The target is Protein YjdM C-terminal domain-containing protein: MDVKDSNGNLLAEGDSVTLIKDLKVKGSSLTLKRGTVVKNIRLTNSPAEIEGRAGGSTMVLKTEFLKKA

The starting binder is a nanobody, numbered sequentially along its chain: EVQLVESGGGLVQPGRSLTLSCAASGSTISSGAMGWYRQAPGKQRELVAAILGSRTEDADSVKGRFTISRDNAKNSIYLQMNSLRPEDTALYYCAYLILDSDDPAYWGQGTQVTVSS

Predicted structure:
């Protein structure tokens, strides 16, 4: 199962990615800004999502909103 | 991977307060974007409070009465519920969120809160 960023580039465990747009908690105004670096990604059971670290917190993010750094 | 366990629900009288807890655990112990949802009988599940980093927000339906907080050392979030009303009766769920998604990455099993005389 291949996990790819928004440009079709393969993602692997330990890669860094950046947000290509502001992402928010749906139903709220809480937002993680475009350009935020997410480090040390881990692959999940879904090809559409990764788990990574930004600012000391672990985030689950959709790969369509990420680009490989 | 995150596993979520809620606690603190129960039967309370209107106007009283209750604190819910949600402990997160798994192979990667962390907290990120998290929220509390509730589902009343016959209604859709709704977000009542969310936290992203140090920022928090409560939903209009509970405005000023519910406060989410987080203790990163305990890998836990909490929901302080004040001035409880019968319409707050619901199954309350903790969730680990995916940004820009209608569906959380992980749900807890839920804890029942019943507000009744």
């Amino acid at each position: 199962m291949d996990v790819k960023d928004s440009n079709g580039n393969l993602l692997a465990e330990g890669d860094s990615v950046t947000l290509i747009k502001d992402l928010k908690v749906k139903g709220s105004s809480l937002t993680l800004k475009r350009g935020t670096v997410v480090k040390n990604i881990r692959l999940t059971n879904s090809p559409a999502e990764i788990e990574g670290r930004a600012g000391g917190s672990t985030m689950v993010l959709k790969t369509e909103f990420l680009k490989k750094a | 991977e995150v596993q979520l366990v809620e606690s603190g629900g129960g039967l309370v009288q209107p106007g009283r307060s209750l604190t819910l807890s949600c402990a997160a655990s798994g192979s990667t112990i962390s907290s990120g974007a998290m929220g509390w949802y509730r589902q009343a009988p016959g209604k859709q599940r709704e977000l009542v409070a969310a936290i992203l980093g140090s920022r928090t927000e409560d939903a209009d339906s509970v405005k000023g009465r519910f406060t989410i907080s987080r203790d990163n050392a305990k890998n836990s979030i909490y929901l302080q519920m004040n001035s409880l009303r019968p319409e707050d009766t619901a199954l309350y769920y903790c969730a680990y969120l995916i940004l820009d998604s209608d569906d959380p990455a992980y749900w807890g099993q839920g804890t029942q809160v019943t507000v009744s005389s």

All structures and effects on binding described here are computed, not measured.

## Variant 1: positions 55 and 100

Problem: What happens when the binder has tyrosine in place of both Arg55 in CDR2 and Asp100 in CDR3?

Solution: The pair is predicted to destabilize the complex greatly, so the starting binder remains the parent sequence. Arg55 hydrogen-bonds to the backbone of target Thr31, while Asp100 forms a salt bridge with target Lys21 and bonds to the target's Lys24 backbone. Losing these charged side chains may be the cost, but the variant has no reliable pose to inspect.

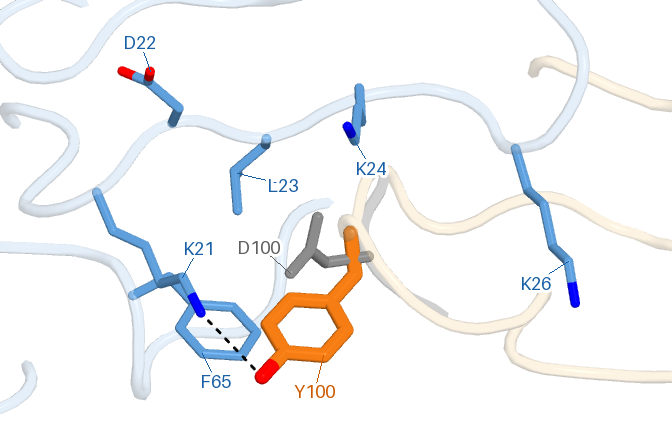
Tyrosine (orange) in place of binder Asp100 (gray), with target residues including Lys21, Leu23 and Lys24 in blue. Throughout, dashed lines are the polar contacts of just the one model drawn; only those that persist from model to model count as bonds in the text.

## Variant 2: positions 52 and 57

Problem: How does CDR2 respond to phenylalanine in place of Leu52 and leucine in place of Glu57?

Solution: Strong destabilization is predicted, and the parent sequence stays. Binder Leu52 rests against target Leu30, Thr31 and Met59, and binder Glu57 hydrogen-bonds to target Ser29. A leucine side chain cannot make hydrogen bonds, and an aromatic ring may crowd the site at 52.

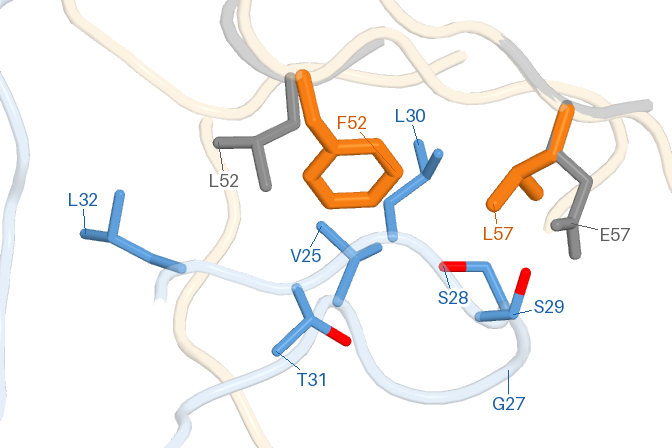
Phenylalanine and leucine in place of binder Leu52 and Glu57, overlaid on the parent pose near target Ser29, Leu30 and Thr31.

## Variant 3: positions 31 and 97

Problem: What about asparagine in place of Ser31 in CDR1, with isoleucine in place of Leu97 in CDR3?

Solution: Predicted stability is essentially unchanged, and neither replacement is kept. Binder Asn31 retains the backbone bond to target Ser57 and adds packing there, while Ile97 touches target Val25 as leucine does. Binder Tyr96 also gains contact with target Met59, so added contacts need not mean a better design.

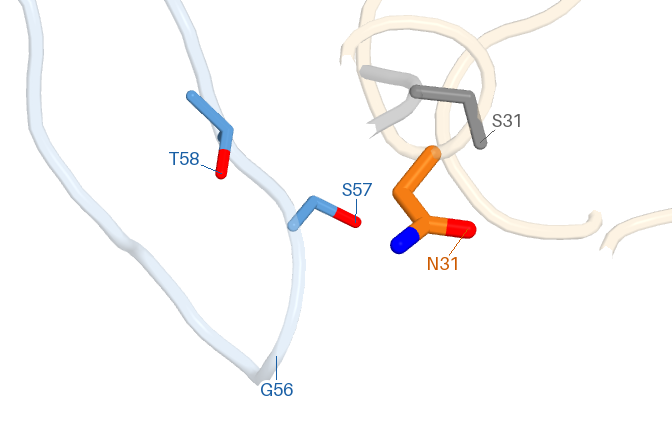
Asparagine in place of binder Ser31, beside target Gly56, Ser57 and Thr58.

## Variant 4: positions 30 and 96

Problem: What follows from arginine in place of Ser30 in CDR1 and proline in place of Tyr96 in CDR3?

Solution: This variant is predicted to destabilize the complex and is set aside. Both original residues hydrogen-bond to target Thr58, and Tyr96 also lies against target Val60. No dependable pose emerges, but proline lacks the tyrosine hydroxyl and may distort the base of the loop.

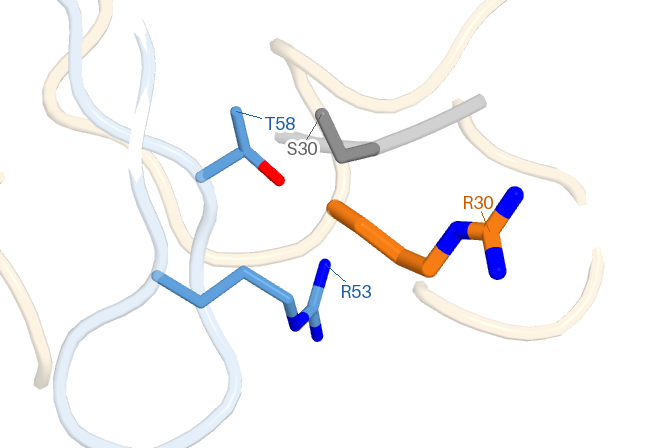
Arginine in place of binder Ser30, superimposed on the parent pose near target Arg53 and Thr58.

## Variant 5: positions 55 and 101

Problem: Consider isoleucine in place of binder Arg55 and tyrosine in place of Ser101 in CDR3. Which way does the prediction move?

Solution: It moves sharply toward destabilization, and the parent sequence stands. Isoleucine cannot reproduce arginine's bond to target Thr31. Binder Ser101 only grazes target Lys26 and Lys62, where a large ring may not fit, though the new geometry is uncertain.

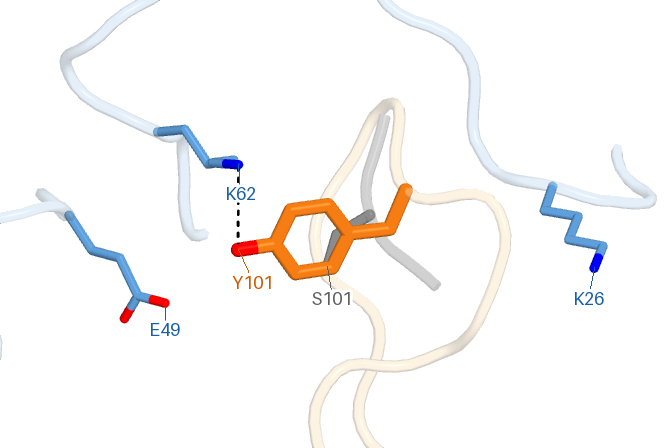
Tyrosine in place of binder Ser101, with target Lys26, Glu49 and Lys62.

## Variant 6: positions 50 and 52

Problem: What do tyrosine in place of Ala50 and serine in place of Leu52 do in CDR2?

Solution: They are predicted to destabilize the complex severely and are dropped. Binder Ala50 brushes target Val25 and Leu30, and such light contact need not mean there is room for tyrosine. Serine, small and polar, probably gives up leucine's packing against target Leu30 and Met59.

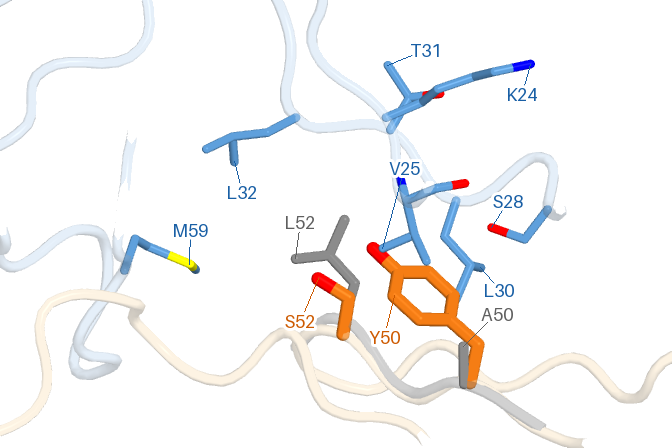
Tyrosine and serine in place of binder Ala50 and Leu52, overlaid on the parent pose near target Val25, Leu30 and Met59.

## Variant 7: positions 51 and 57

Problem: Still in CDR2, how do phenylalanine in place of Ile51 and threonine in place of Glu57 fare?

Solution: The modelled complex is destabilized, so the parent sequence is retained. Binder Ile51 scarcely meets target Leu30, and its contacts explain little. Threonine can hydrogen-bond, but may be too short to reach target Ser29 as glutamate does.

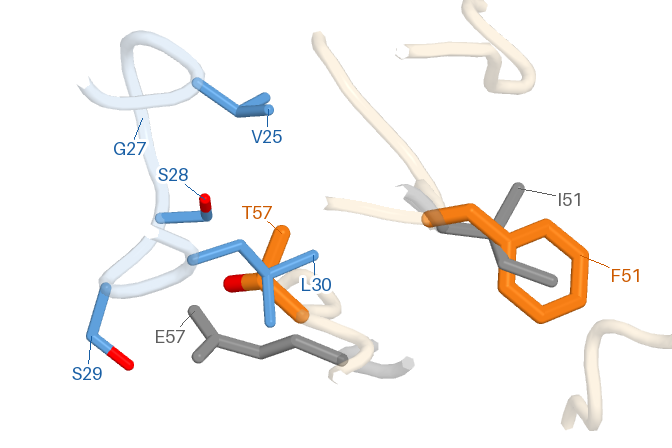
Phenylalanine and threonine in place of binder Ile51 and Glu57, set onto the parent pose beside target Ser28, Ser29 and Leu30.

## Variant 8: positions 52 and 101

Problem: What if the binder carries arginine in place of both Leu52 and Ser101?

Solution: A large destabilization is predicted, and neither is adopted. The variant cannot be placed with confidence. Judging from the parent, one arginine would bring charge against hydrophobic target Leu30 and Met59, and the other would approach the like charges of target Lys26 and Lys62.

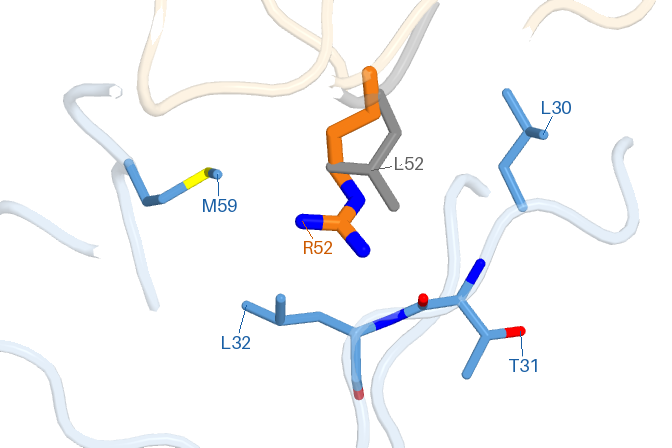
Arginine in place of binder Leu52, overlaid on the parent pose near target Leu30, Leu32 and Met59.

## Variant 9: positions 31 and 33

Problem: What comes of asparagine in place of Ser31 and valine in place of Ala33, both in CDR1?

Solution: The pair is predicted to stabilize the complex, and this variant becomes the parent sequence. Binder Ala33 only skims target Val25, whereas Val33 packs against target Met59. Both new residues make backbone bonds with target Thr58, and the bond from position 31 to target Ser57 persists. Nearby, binder Leu52 trades target Thr31 for Leu32, and binder Gly53 gains a bond to target Ser57. CDR1 seems to sit better along this target strand, although neither replacement is tested alone.

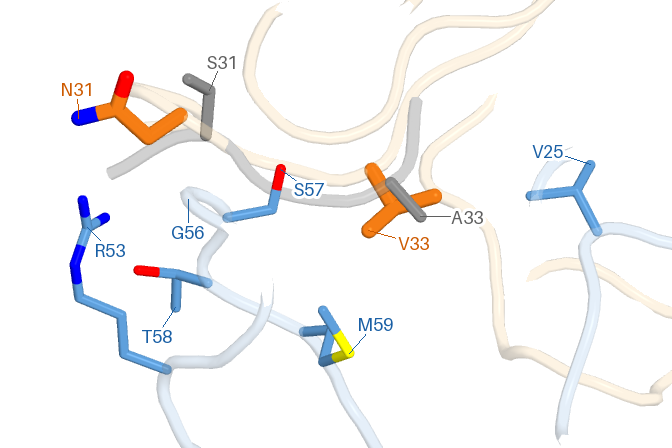
Asparagine and valine in place of binder Ser31 and Ala33, with target Ser57, Thr58 and Met59.

## Variant 10: positions 53 and 57

Problem: How does CDR2 take asparagine in place of Gly53 and glutamine in place of Glu57?

Solution: Destabilization is predicted, and the parent sequence holds. Binder Gln57 keeps glutamate's contacts with target Ser28, Ser29 and Leu30. Binder Asn53 bonds to target Ser57 through its side chain, where glycine uses its backbone, and binder Leu99 loses target Met59. The loss of glycine's flexibility or glutamate's charge could matter, but the contacts do not settle it.

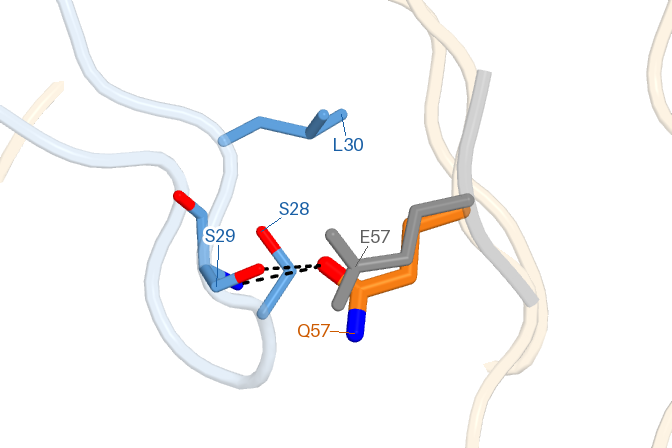
Glutamine in place of binder Glu57, beside target Ser28, Ser29 and Leu30.

## Variant 11: positions 53 and 102

Problem: What would you expect from tyrosine in place of Gly53 in CDR2 and glutamate in place of Asp102 in CDR3?

Solution: Together they are predicted to destabilize the complex and are not kept. Binder Tyr53 packs broadly, reaching target Leu32, Ala54 and Met59. However, binder Asn31 and Val33 lose their backbone bonds with target Thr58, and binder Glu102 lacks aspartate's salt bridge to target Lys26. The new packing apparently does not repay those losses.

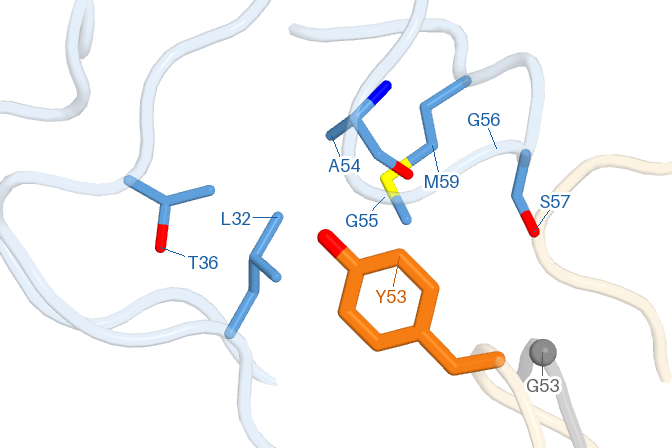
Tyrosine in place of binder Gly53, among target Leu32, Ala54, Ser57 and Met59.

## Variant 12: positions 99 and 101

Problem: Within CDR3, what is the effect of methionine in place of Leu99 and asparagine in place of Ser101?

Solution: The prediction is a stabilized complex, and both enter the parent sequence. Binder Met99 keeps leucine's packing, including target Leu23, Val25, Leu32 and Met59, and adds a backbone bond with target Val60. Binder Asn101 hydrogen-bonds to target Lys62, which serine hardly reaches. Either new bond, or both, may account for the gain.

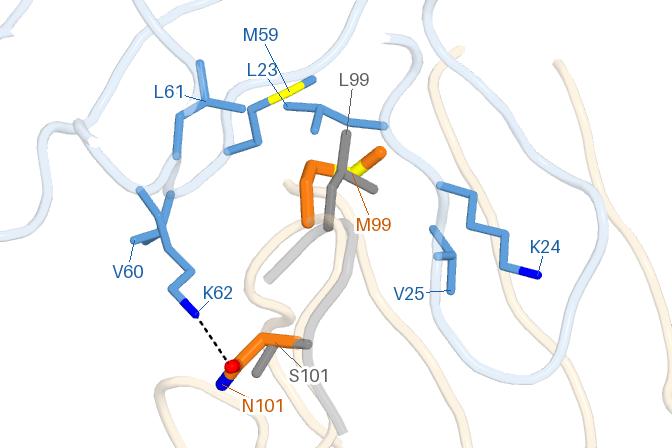
Methionine and asparagine in place of binder Leu99 and Ser101, with target Leu23, Val60 and Lys62.

## Variant 13: positions 99 and 100

Problem: What happens to the same loop with glutamate in place of Met99 and leucine in place of Asp100?

Solution: This combination is predicted to stabilize the complex and becomes the parent sequence. Binder Leu100 gives up aspartate's salt bridge to target Lys21 and takes over much of methionine's site, against target Leu23, Lys24, Leu32 and Met59. Binder Glu99 forms a salt bridge with target Lys62, despite the nearby negative charge of target Glu49.

The backbone bond with target Val60 passes to binder Ile98, suggesting that the loop slips by one residue and keeps the hydrophobic patch covered. The gain comes even though binder Val33 loses target Thr58 and Met59, and binder Leu52 loses target Leu30.

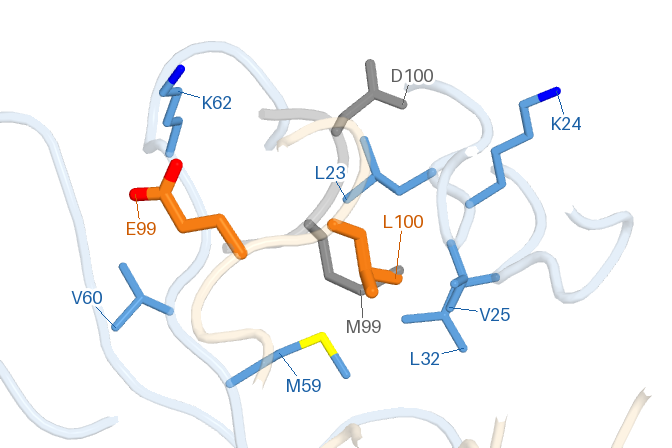
Glutamate and leucine in place of binder Met99 and Asp100, with target Leu23, Leu32, Met59 and Lys62.

## Variant 14: positions 100 and 102

Problem: How does CDR3 fare with arginine in place of Leu100 and alanine in place of Asp102?

Solution: The complex is predicted to be greatly destabilized, and the parent sequence stays. Binder Asp102 now makes only glancing contact with target Lys26. The likelier cost is putting a charge where leucine covers target Leu23, Leu32 and Met59, though no trustworthy pose confirms this.

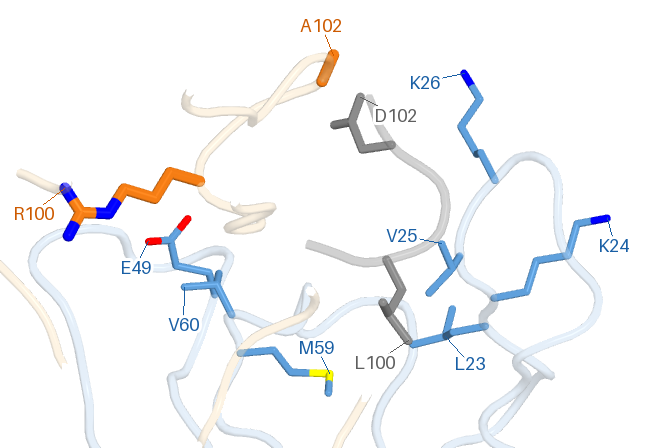
Arginine and alanine in place of binder Leu100 and Asp102, overlaid on the parent pose near target Leu23, Lys26 and Met59.

## Variant 15: positions 99 and 100

Problem: And what of tyrosine in place of both Glu99 and Leu100 in the binder?

Solution: These replacements are predicted to destabilize the complex strongly and are discarded. Tyrosine cannot keep glutamate's salt bridge to target Lys62. At binder position 100, its rigid ring and polar tip may suit the hydrophobic patch less well than leucine does.

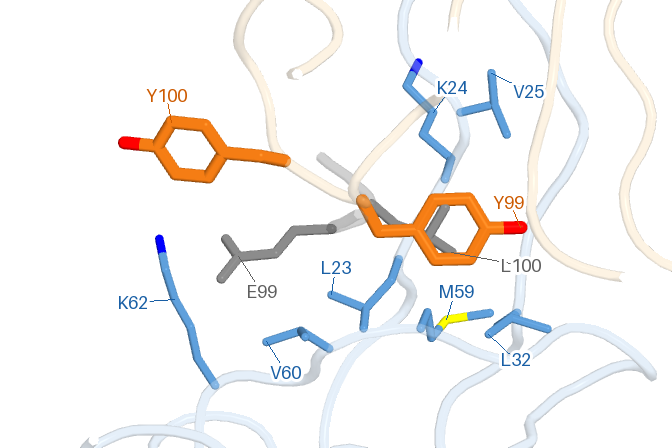
Tyrosines in place of binder Glu99 and Leu100, superimposed on the parent pose near target Leu23, Met59 and Lys62.

## Variant 16: positions 57 and 100

Problem: What results from tyrosine in place of Glu57 in CDR2 and glycine in place of Leu100 in CDR3?

Solution: Severe destabilization is predicted, leaving the parent sequence as it is. Glycine has no side chain to lay against target Leu23 and Leu32, and tyrosine probably disturbs glutamate's bonds to target Ser29. Separate parts of the interface may thus suffer at once.

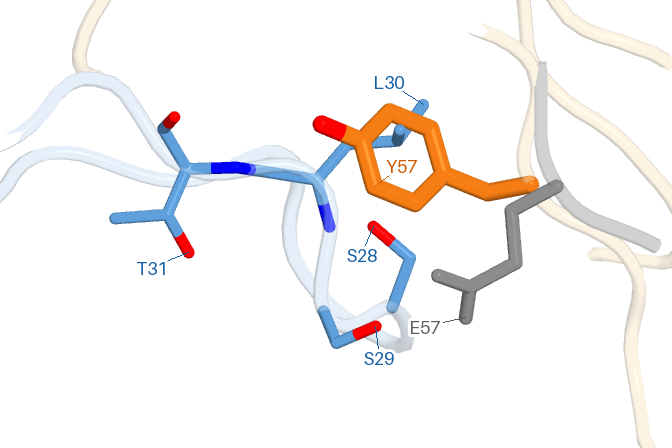
Tyrosine in place of binder Glu57, set onto the parent pose beside target Ser28, Ser29 and Leu30.

## Variant 17: positions 32 and 57

Problem: Where do aspartate in place of Gly32 in CDR1 and asparagine in place of Glu57 in CDR2 lead?

Solution: They lead to a heavily destabilized complex in the prediction and are not carried forward. Binder Gly32 lightly meets target Ser57 and Thr58, where a side chain might disrupt the neighbouring backbone pairing. Asparagine, like threonine earlier, may fall short of target Ser29.

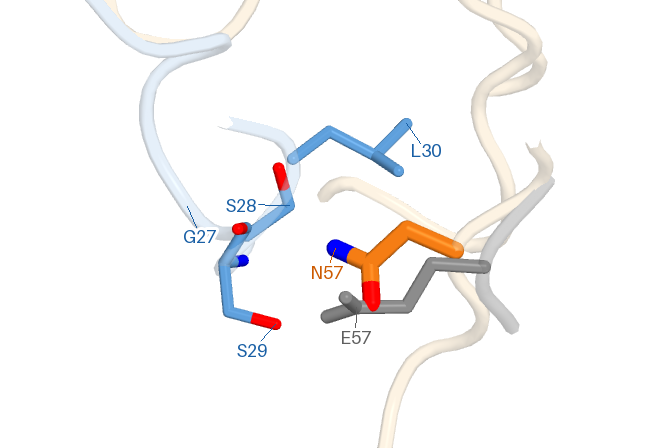
Asparagine in place of binder Glu57, overlaid on the parent pose near target Ser28, Ser29 and Leu30.

## Variant 18: positions 32 and 50

Problem: What do alanine in place of Gly32 and serine in place of Ala50 do to the binder?

Solution: They are predicted to destabilize the complex greatly, and the parent sequence remains. Gly32 only grazes target Ser57 and Thr58, as Ala50 does target Val25 and Leu30, so contacts do not explain so large an effect. These small residues may instead support the shape of the binder's loops.

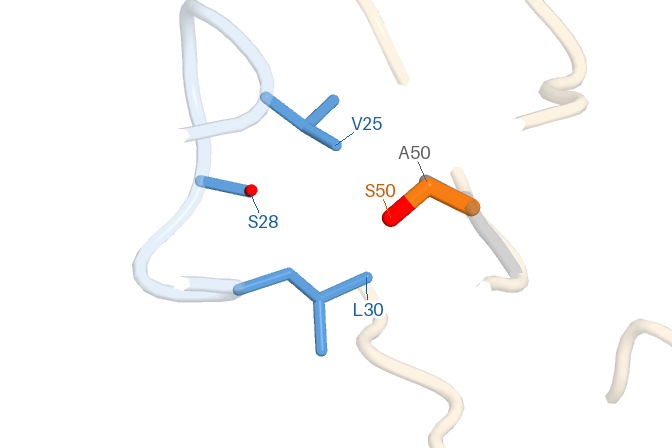
Serine in place of binder Ala50, superimposed on the parent pose near target Val25, Ser28 and Leu30.

## Variant 19: positions 99 and 102

Problem: How do valine in place of Glu99 and tyrosine in place of Asp102 play out in CDR3?

Solution: A large destabilization is predicted, and neither is kept. Both new side chains pack against target Lys62, and binder Val99 still touches target Val60, but glutamate's salt bridge is gone. Packing seems a poor substitute for negative charge near the target's lysines.

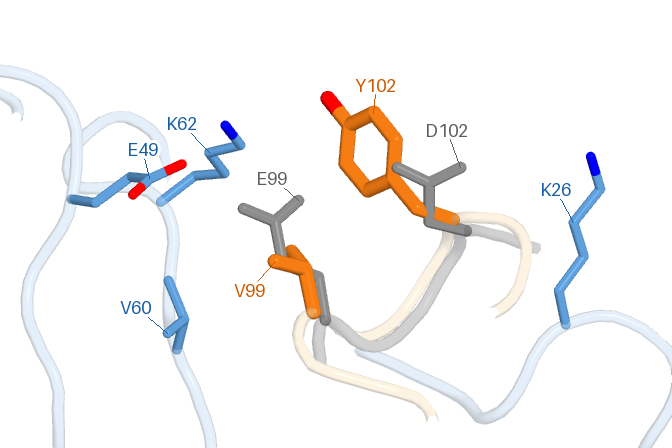
Valine and tyrosine in place of binder Glu99 and Asp102, with target Lys26, Glu49, Val60 and Lys62.

## What the target asks of a binder

The best design is variant 13, predicted to form a far more stable complex than the starting binder. It carries the replacements Asn31, Val33, Glu99, Leu100 and Asn101.

Its sequence is: EVQLVESGGGLVQPGRSLTLSCAASGSTISNGVMGWYRQAPGKQRELVAAILGSRTEDADSVKGRFTISRDNAKNSIYLQMNSLRPEDTALYYCAYLIELNDDPAYWGQGTQVTVSS

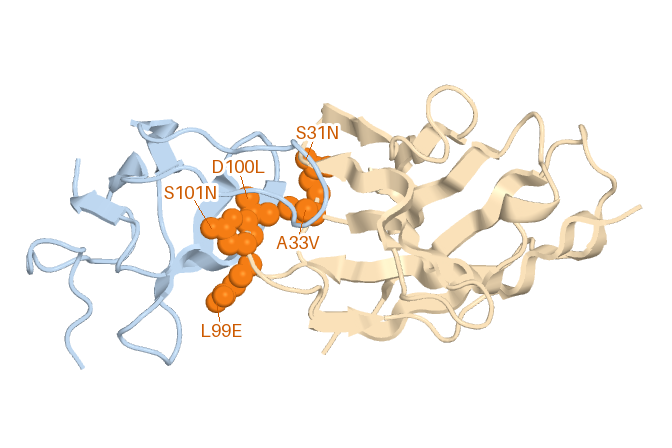
The whole final complex, with the target pale blue, the binder pale orange and side chains that differ from the start as orange spheres.

In CDR3, the predictions favor an aliphatic side chain on the patch formed by target Leu23, Leu32 and Met59, supplied here by binder Leu100. Backbone bonds flank it, from binder Ile98 to target Val60 and from binder Asn101 to target Lys24. Acidic residues meet the surrounding lysines, with binder Glu99 pairing with target Lys62 and binder Asp103 with target Lys26.

In CDR1, they favor backbone bonding from Ser30 and Asn31 to the target strand at Ser57 and Thr58. In CDR2, they favor leucine at 52 against target Leu32, arginine at 55 for the backbone of target Thr31, and glutamate at 57 for target Ser29.

The predictions disfavor variants that enlarge binder Gly32, Ala50 or Gly53, remove the acid at 57 or 99, or put arginine, tyrosine or glycine in place of Leu100. Because every variant pairs two replacements, these preferences at single positions remain inferences.